# Minibinder contacts on Francisella tularensis (d)CMP kinase

This site on the (d)CMP kinase of Francisella tularensis posed a mixed chemical problem. Hydrophobic side chains lay beside an acidic loop and exposed backbone groups, so a binder had to cover the greasy surface without stranding polar atoms away from water. All structures and binding outcomes described here were computed, not measured.

Target sequence: FKLLDSGAIYRLAALHCFKNNSSLENEDDVCKTLRNLYISFKIEDDLVKAFLSNQDVTKDILTEQIGMLASKVAAYPTVRAIL

Starting minibinder, 94 residues: VDEKKLRRATKSFIKELREFRKENVLPQALFSLYMAQIEKLSDLTKSAERVISILEQIKNIVKDFETTPYKKEAKKFVALLQKMIDTLKEIAAQ

Co-folded model of the target and the binder:
């Protein structure tokens, strides 16, 4: 089990898109979906936890599936500008 | 004793963090990391090792923002976090 490290913000963006059934192949769809992206972090039990719309999604973003999706969305310049 | 040095260093870091916040406008995600750091540095019940671990985790997340329009702010935050980590490690080694 790996702690949050590099790419956490892009993993959060990817999870948000996945939950909203966005086409990750369409940059415009991704950007529209990310308009309501709300990311925050808290510390619980000496671990930094990641929150998406006030839901703890720390474990959800550490999956290999989300990591692959994160790499795709991180390649979009408009995504990096939104974050 | 190490406790006195730790308390003094923690007070100095909280002051530096507040000055950083005054000088920089932070987006919501970075602000939440700033607030989490302030909260944990104010909690004097934790060992230096626990605080160091938390600061390292915060640093790794802040580095992500170096690819965003907040690159300048993120680099400043990383530098401050690294200074705090290094100081606490030195105190813990004594």
């Amino acid at each position: 089990f790996k702690l949050l490290d590099s790419g956490a913000i892009y993993r959060l963006a990817a999870l948000h898109c996945f939950k909203n059934n966005s086409s990750l192949e369409n940059e415009d769809d991704v950007c529209k979906t990310l308009r309501n992206l709300y990311i925050s972090f808290k510390i619980e039990d000496d671990l930094v936890k990641a929150f998406l719309s006030n839901q703890d999604v720390t474990k959800d973003i550490l999956t290999e599936q989300i990591g692959m999706l994160a790499s795709k969305v991180a390649a979009y310049p408009t995504v990096r500008a939104i974050l | 004793v190490d406790e006195k040095k730790l308390r003094r260093a923690t007070k100095s870091f909280i002051k530096e963090l507040r000055e950083f916040r005054k000088e920089n406008v932070l987006p919501q995600a970075l602000f939440s990391l700033y607030m989490a750091q302030i909260e944990k540095l104010s909690d004097l019940t934790k060992s230096a090792e626990r605080v160091i671990s938390i600061l390292e985790q915060i640093k790794n997340i802040v580095k992500d923002f170096e690819t965003t329009p907040y690159k300048k702010e993120a680099k400043k935050f990383v530098a401050l976090l690294q200074k705090m980590i290094d100081t606490l490690k030195e105190i813990a080694a004594q």

The binder's helix 2 lay along target residues Y38 to I43, while helix 3 ran from target D46 and V48 to the stretch from S6 to Y10. Each candidate was made from, and compared with, the current lead, initially this starting design.

## The target's G7 turn and the binder's loops

Following A29V, K46M, I54T and D64N, the target was predicted to be bound far worse than by the current lead. Binder D64 had hydrogen-bonded to the backbone of target G7, A8 and I9, at the start of a helix, where a negative charge is generally welcome. Asparagine removed that charge, and K46M removed a salt-bridge partner of target D46. No reliable complex emerged, so the blame could not be divided.

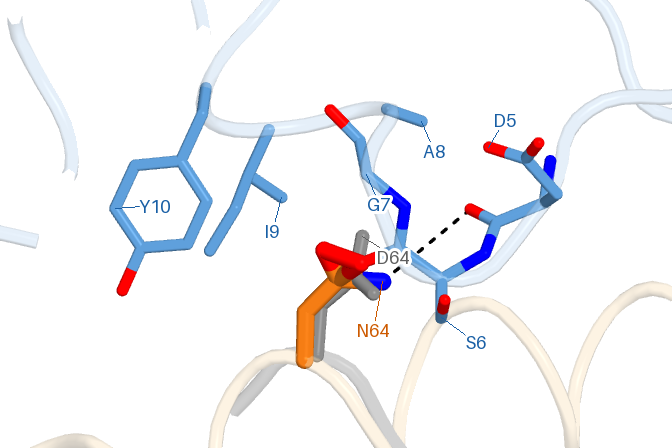
D64N beside target G7, A8 and I9, with the old side chain gray, the new one orange and target residues blue. The close-ups each come from a single predicted structure, whose polar contacts are dashed; the text counts only contacts that most of the models share.

In the presence of A29D, L33R, N60E and D64I, predicted binding appeared greatly diminished. The candidate could not be placed with confidence. Binder A29 and L33 had rested on target I39 and F41, hydrophobic partners probably ill suited to the new charges, and isoleucine could not make the side-chain hydrogen bonds of D64.

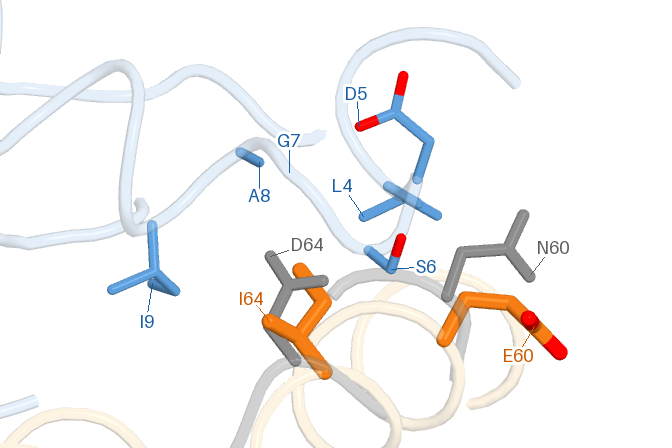
D64I and N60E alongside target residues L4 to I9.

V1M and L44E had a large loss as their predicted consequence for complex formation. Both positions lay in binder loops without lasting contact with the target, and no dependable binding arrangement was found. The contacts did not explain this result.

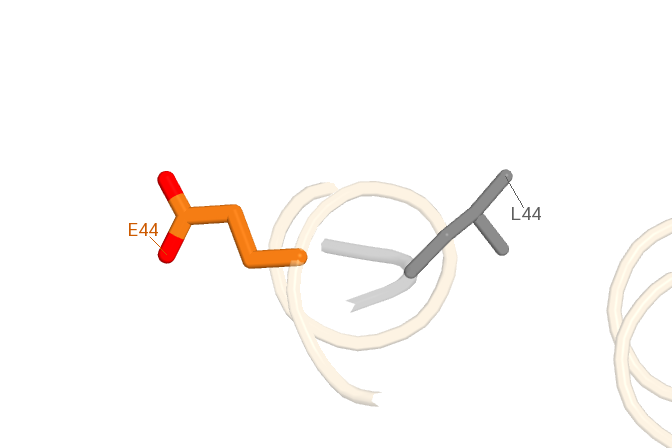
L44E overlaid on the earlier design's pose, with no target residue near enough to draw.

## The target's strands and D46 loop

When Q57R and N60D were introduced, predicted binding improved, and this candidate became the current lead. On helix 3, Q57 had touched target L3, L47 and V48 and hydrogen-bonded to the backbone of D46 and V48. Arginine kept only the V48 packing, and D60 had no stable partner. Binder A36 and I58 gained contacts with target K42 and V48, respectively, but the K46 salt bridge and some I61 packing disappeared. These changes offered no clear reason for the gain.

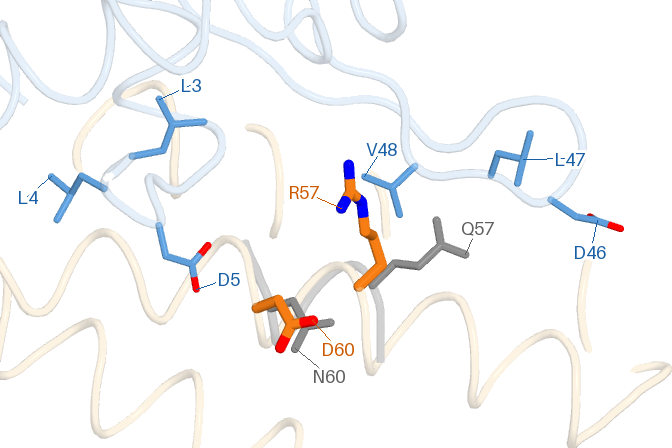
Q57R and N60D near target L3, D5, D46 and V48.

Following A36V, R50Q and R57Q, the target was expected to be bound much more weakly than by the current lead. Binder A36 had sat against target K42 and I43, and R50 had paired with target D46. Crowding by valine or loss of the salt bridge could have been responsible, though there was no trustworthy structure to check.

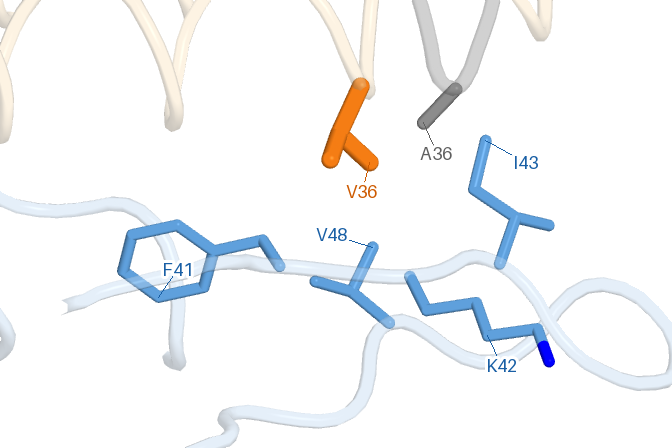
A36V beside target F41, K42, I43 and V48.

With Q28E, Q37M, K40T and T68F present, modelled binding appeared sharply reduced. In the loop after helix 3, F68 reached target I9 and Y10 as well as L83, but neighbouring binder T67 lost its hydrogen bond to Y10. Binder E28 stayed against target Y38 without the glutamine's bond to the I39 backbone. The added hydrophobic contact may not have repaid the lost polar ones.

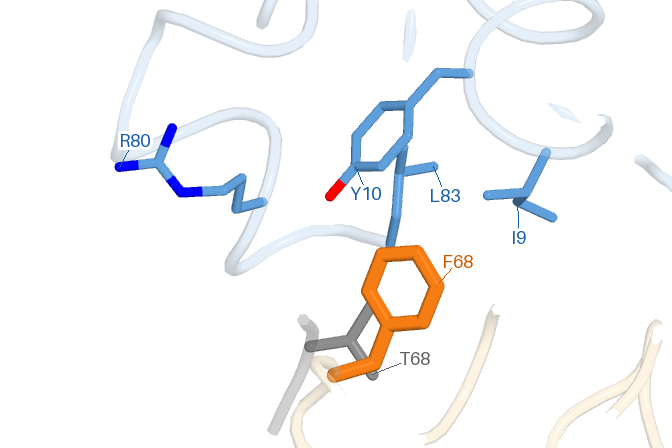
T68F among target I9, Y10, R80 and L83.

For Q28L, I54Y and T67Y, the computed consequence was a large loss of binding. Leucine could not reproduce the bond from binder Q28 to the target's I39 backbone. The tyrosines added bulk where I54 had fitted against target I43 and D46, and where T67 had bonded to target Y10. Crowding was plausible, but the candidate's placement was uncertain.

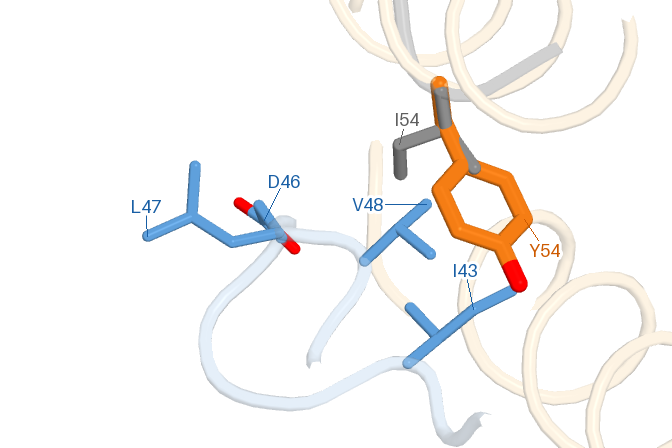
I54Y overlaid on the earlier design's pose, near target I43, D46, L47 and V48.

Once Q37A, K40A and R57Q were introduced, predicted binding strengthened, and the candidate became the current lead, still carrying N60D. Restored Q57 again hydrogen-bonded to the backbone of target D46 and V48. On helix 2, the alanines made little or no contact with target I43, which binder E39 now met instead. Binder S32 settled against target F41, and the K46 salt bridge returned. Trimming long side chains may have let the helix seat better; R57Q had also appeared in a losing candidate and could not take sole credit.

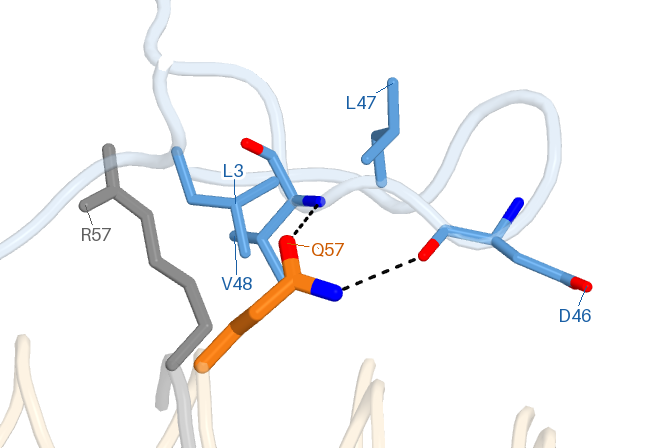
R57Q beside target L3, D46, L47 and V48.

## The surface around target I9 and F41

Following E39F, I54H and D64V, the target was predicted to be held far less well than by the current lead. Binder H54 gained a hydrogen bond to target D46, but the K46 salt bridge was lost and F39 did not keep the contact with target I43. V64 touched target S6 and I9 without bonding to the backbone, suggesting that covering this turn was no substitute for satisfying its polar groups.

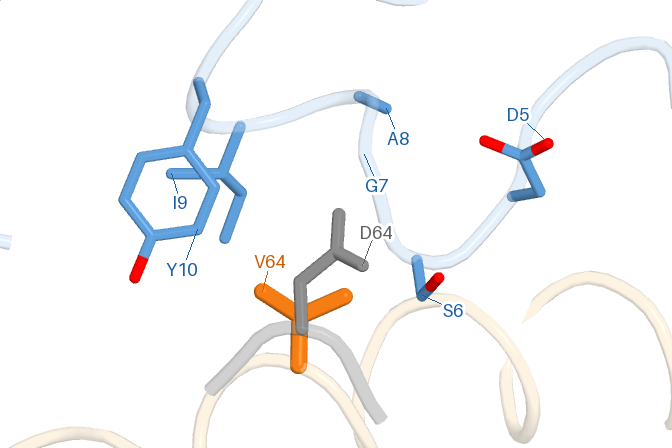
D64V alongside target residues D5 to Y10.

In the presence of S32Y and D64T, computed binding appeared much weaker. On helix 2, tyrosine traded the serine's bond to the target F41 backbone for one to target Y38, which lost its bond to binder Q28. T64 only grazed target G7, A8 and I9. Both replacements gave up backbone hydrogen bonds, a likely source of the loss.

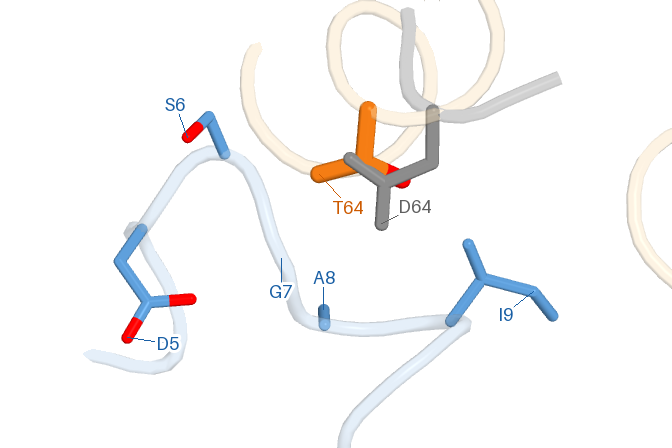
D64T alongside target residues D5 to I9.

A29Y and F65Y brought a large predicted loss in complex formation. Binder Y29 spread across target I9, I39 and F41, where alanine had touched only I39. On helix 3, Y65 gave up target I9 and just brushed L83. The whole binder shifted, suggesting that the original fit had no room for the added bulk.

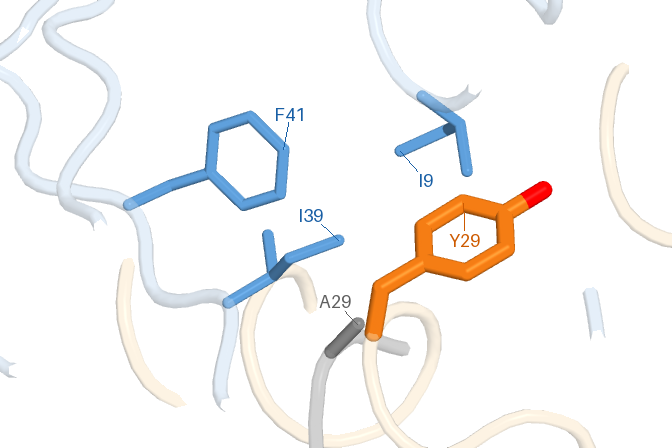
A29Y among target I9, I39 and F41.

## The edges at target Y38 and A81

When Q28S, A29S, D60N and P69S were introduced, modelled binding improved, and all were carried into the current lead. The helix 2 serines kept the contacts with target Y38 and I39, while restored N60 had no regular partner. In the binder loop, S69 hydrogen-bonded to the backbone of target A81, which proline had merely rested against. That bond was a plausible contributor, although no candidate isolated it.

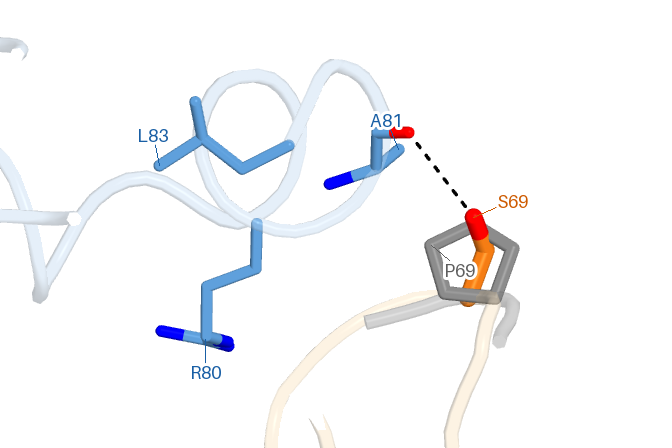
P69S beside target R80, A81 and L83.

Following E39R, D64L and S69N, the target was expected to be bound far worse than by the current lead. Binder N69 kept the bond to target A81 and added a main-chain bond to L83. However, L64 retained only packing against target I9, R39 left target I43, and T67 lost its bond to target Y10. New bonds at the edges apparently could not offset the losses, including those of D64.

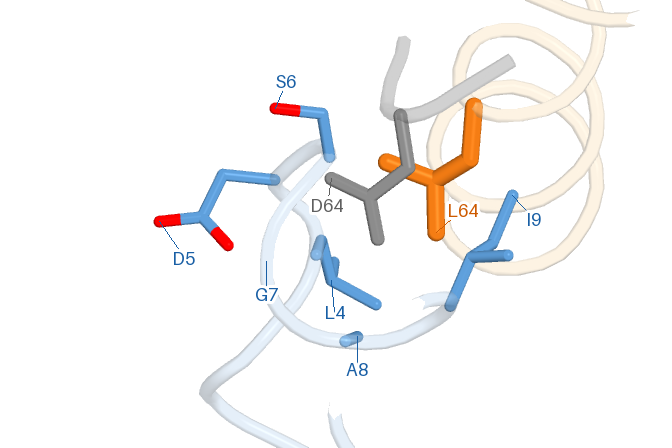
D64L alongside target residues L4 to I9.

## The strand face at target I39, F41 and V48

With S29D and Q57F present, predicted binding appeared severely diminished. Binder F57 still met target V48 but could not make the glutamine's bonds to the backbone, and I61 lost contact with target L4 and V48. D29 stayed against target I39, probably an unfavourable setting for a carboxylate.

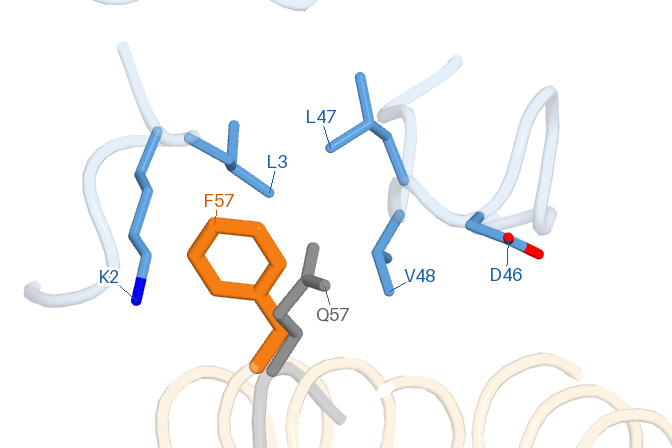
Q57F near target L3, D46, L47 and V48.

The computed consequence of L33I and E39R was a loss of binding, plain but not large. Binder I33 touched target F41 as leucine had, whereas R39 lost target I43. Binder S32, Q57 and I61 each shed some packing. Keeping a hydrophobic residue at position 33 may have limited the damage.

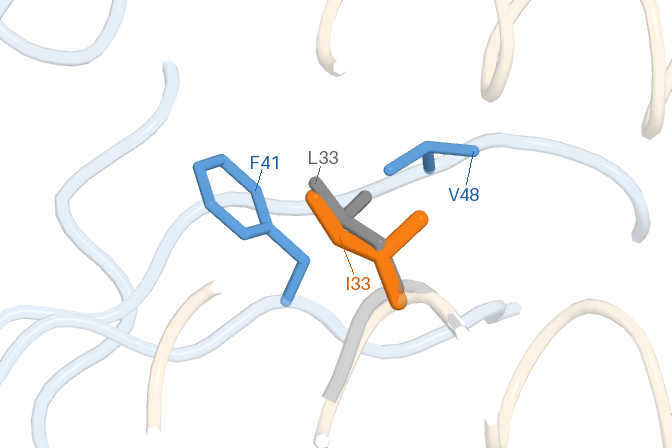
L33I beside target F41 and V48.

When S29E, L33I, E39Y and Q57V were introduced, predicted binding weakened greatly. No convincing complex was obtained. Valine lacked the amide with which binder Q57 had reached the backbone of target D46 and V48, and glutamate put a charge at the position that had faced target I39. Either could have contributed.

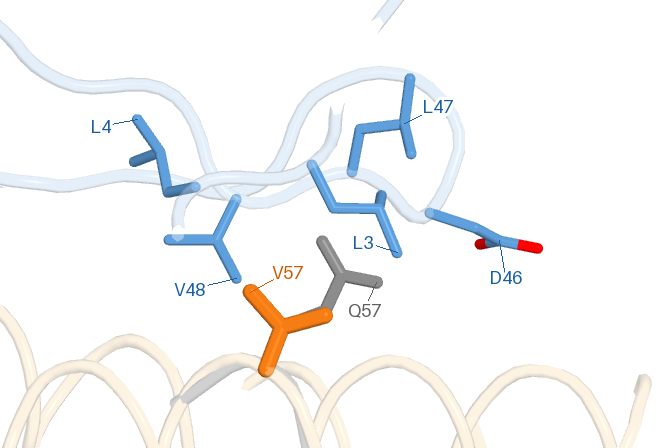
Q57V overlaid on the earlier design's pose, near target L3, D46, L47 and V48.

## The whole interface

The best design carried Q28S, A29S, Q37A, K40A and P69S, with positions 57 and 60 back at their starting residues. It was predicted to bind far better than the starting design, with a confidently modelled interface.

Final sequence: VDEKKLRRATKSFIKELREFRKENVLPSSLFSLYMAAIEALSDLTKSAERVISILEQIKNIVKDFETTSYKKEAKKFVALLQKMIDTLKEIAAQ

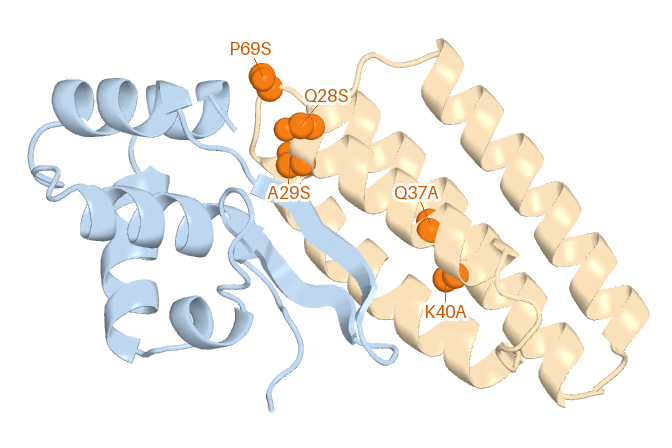
The final complex, with the target pale blue, the binder pale orange and side chains that differ from the start as orange spheres.

The predictions favored polar side chains that met the target's backbone: binder D64 at target G7 to I9, Q57 at D46 and V48, S32 at F41, and S69 at A81. Between them, binder L33, A36, I54, I61 and F65 covered the hydrophobic surface around target I9, F41, I43 and V48. Basic K46 and R50 on the binder paired with target D46, and T67 bonded to target Y10. Small residues were favored at binder positions 28, 29, 37 and 40.

The predictions disfavored every candidate that replaced D64, put a large or acidic residue at binder position 29, or made position 57 hydrophobic, although arginine there was tolerated. Because replacements always came in groups, these preferences remained inferences. Their common theme was to avoid trading hydrogen bonds to the target's backbone for extra hydrophobic bulk.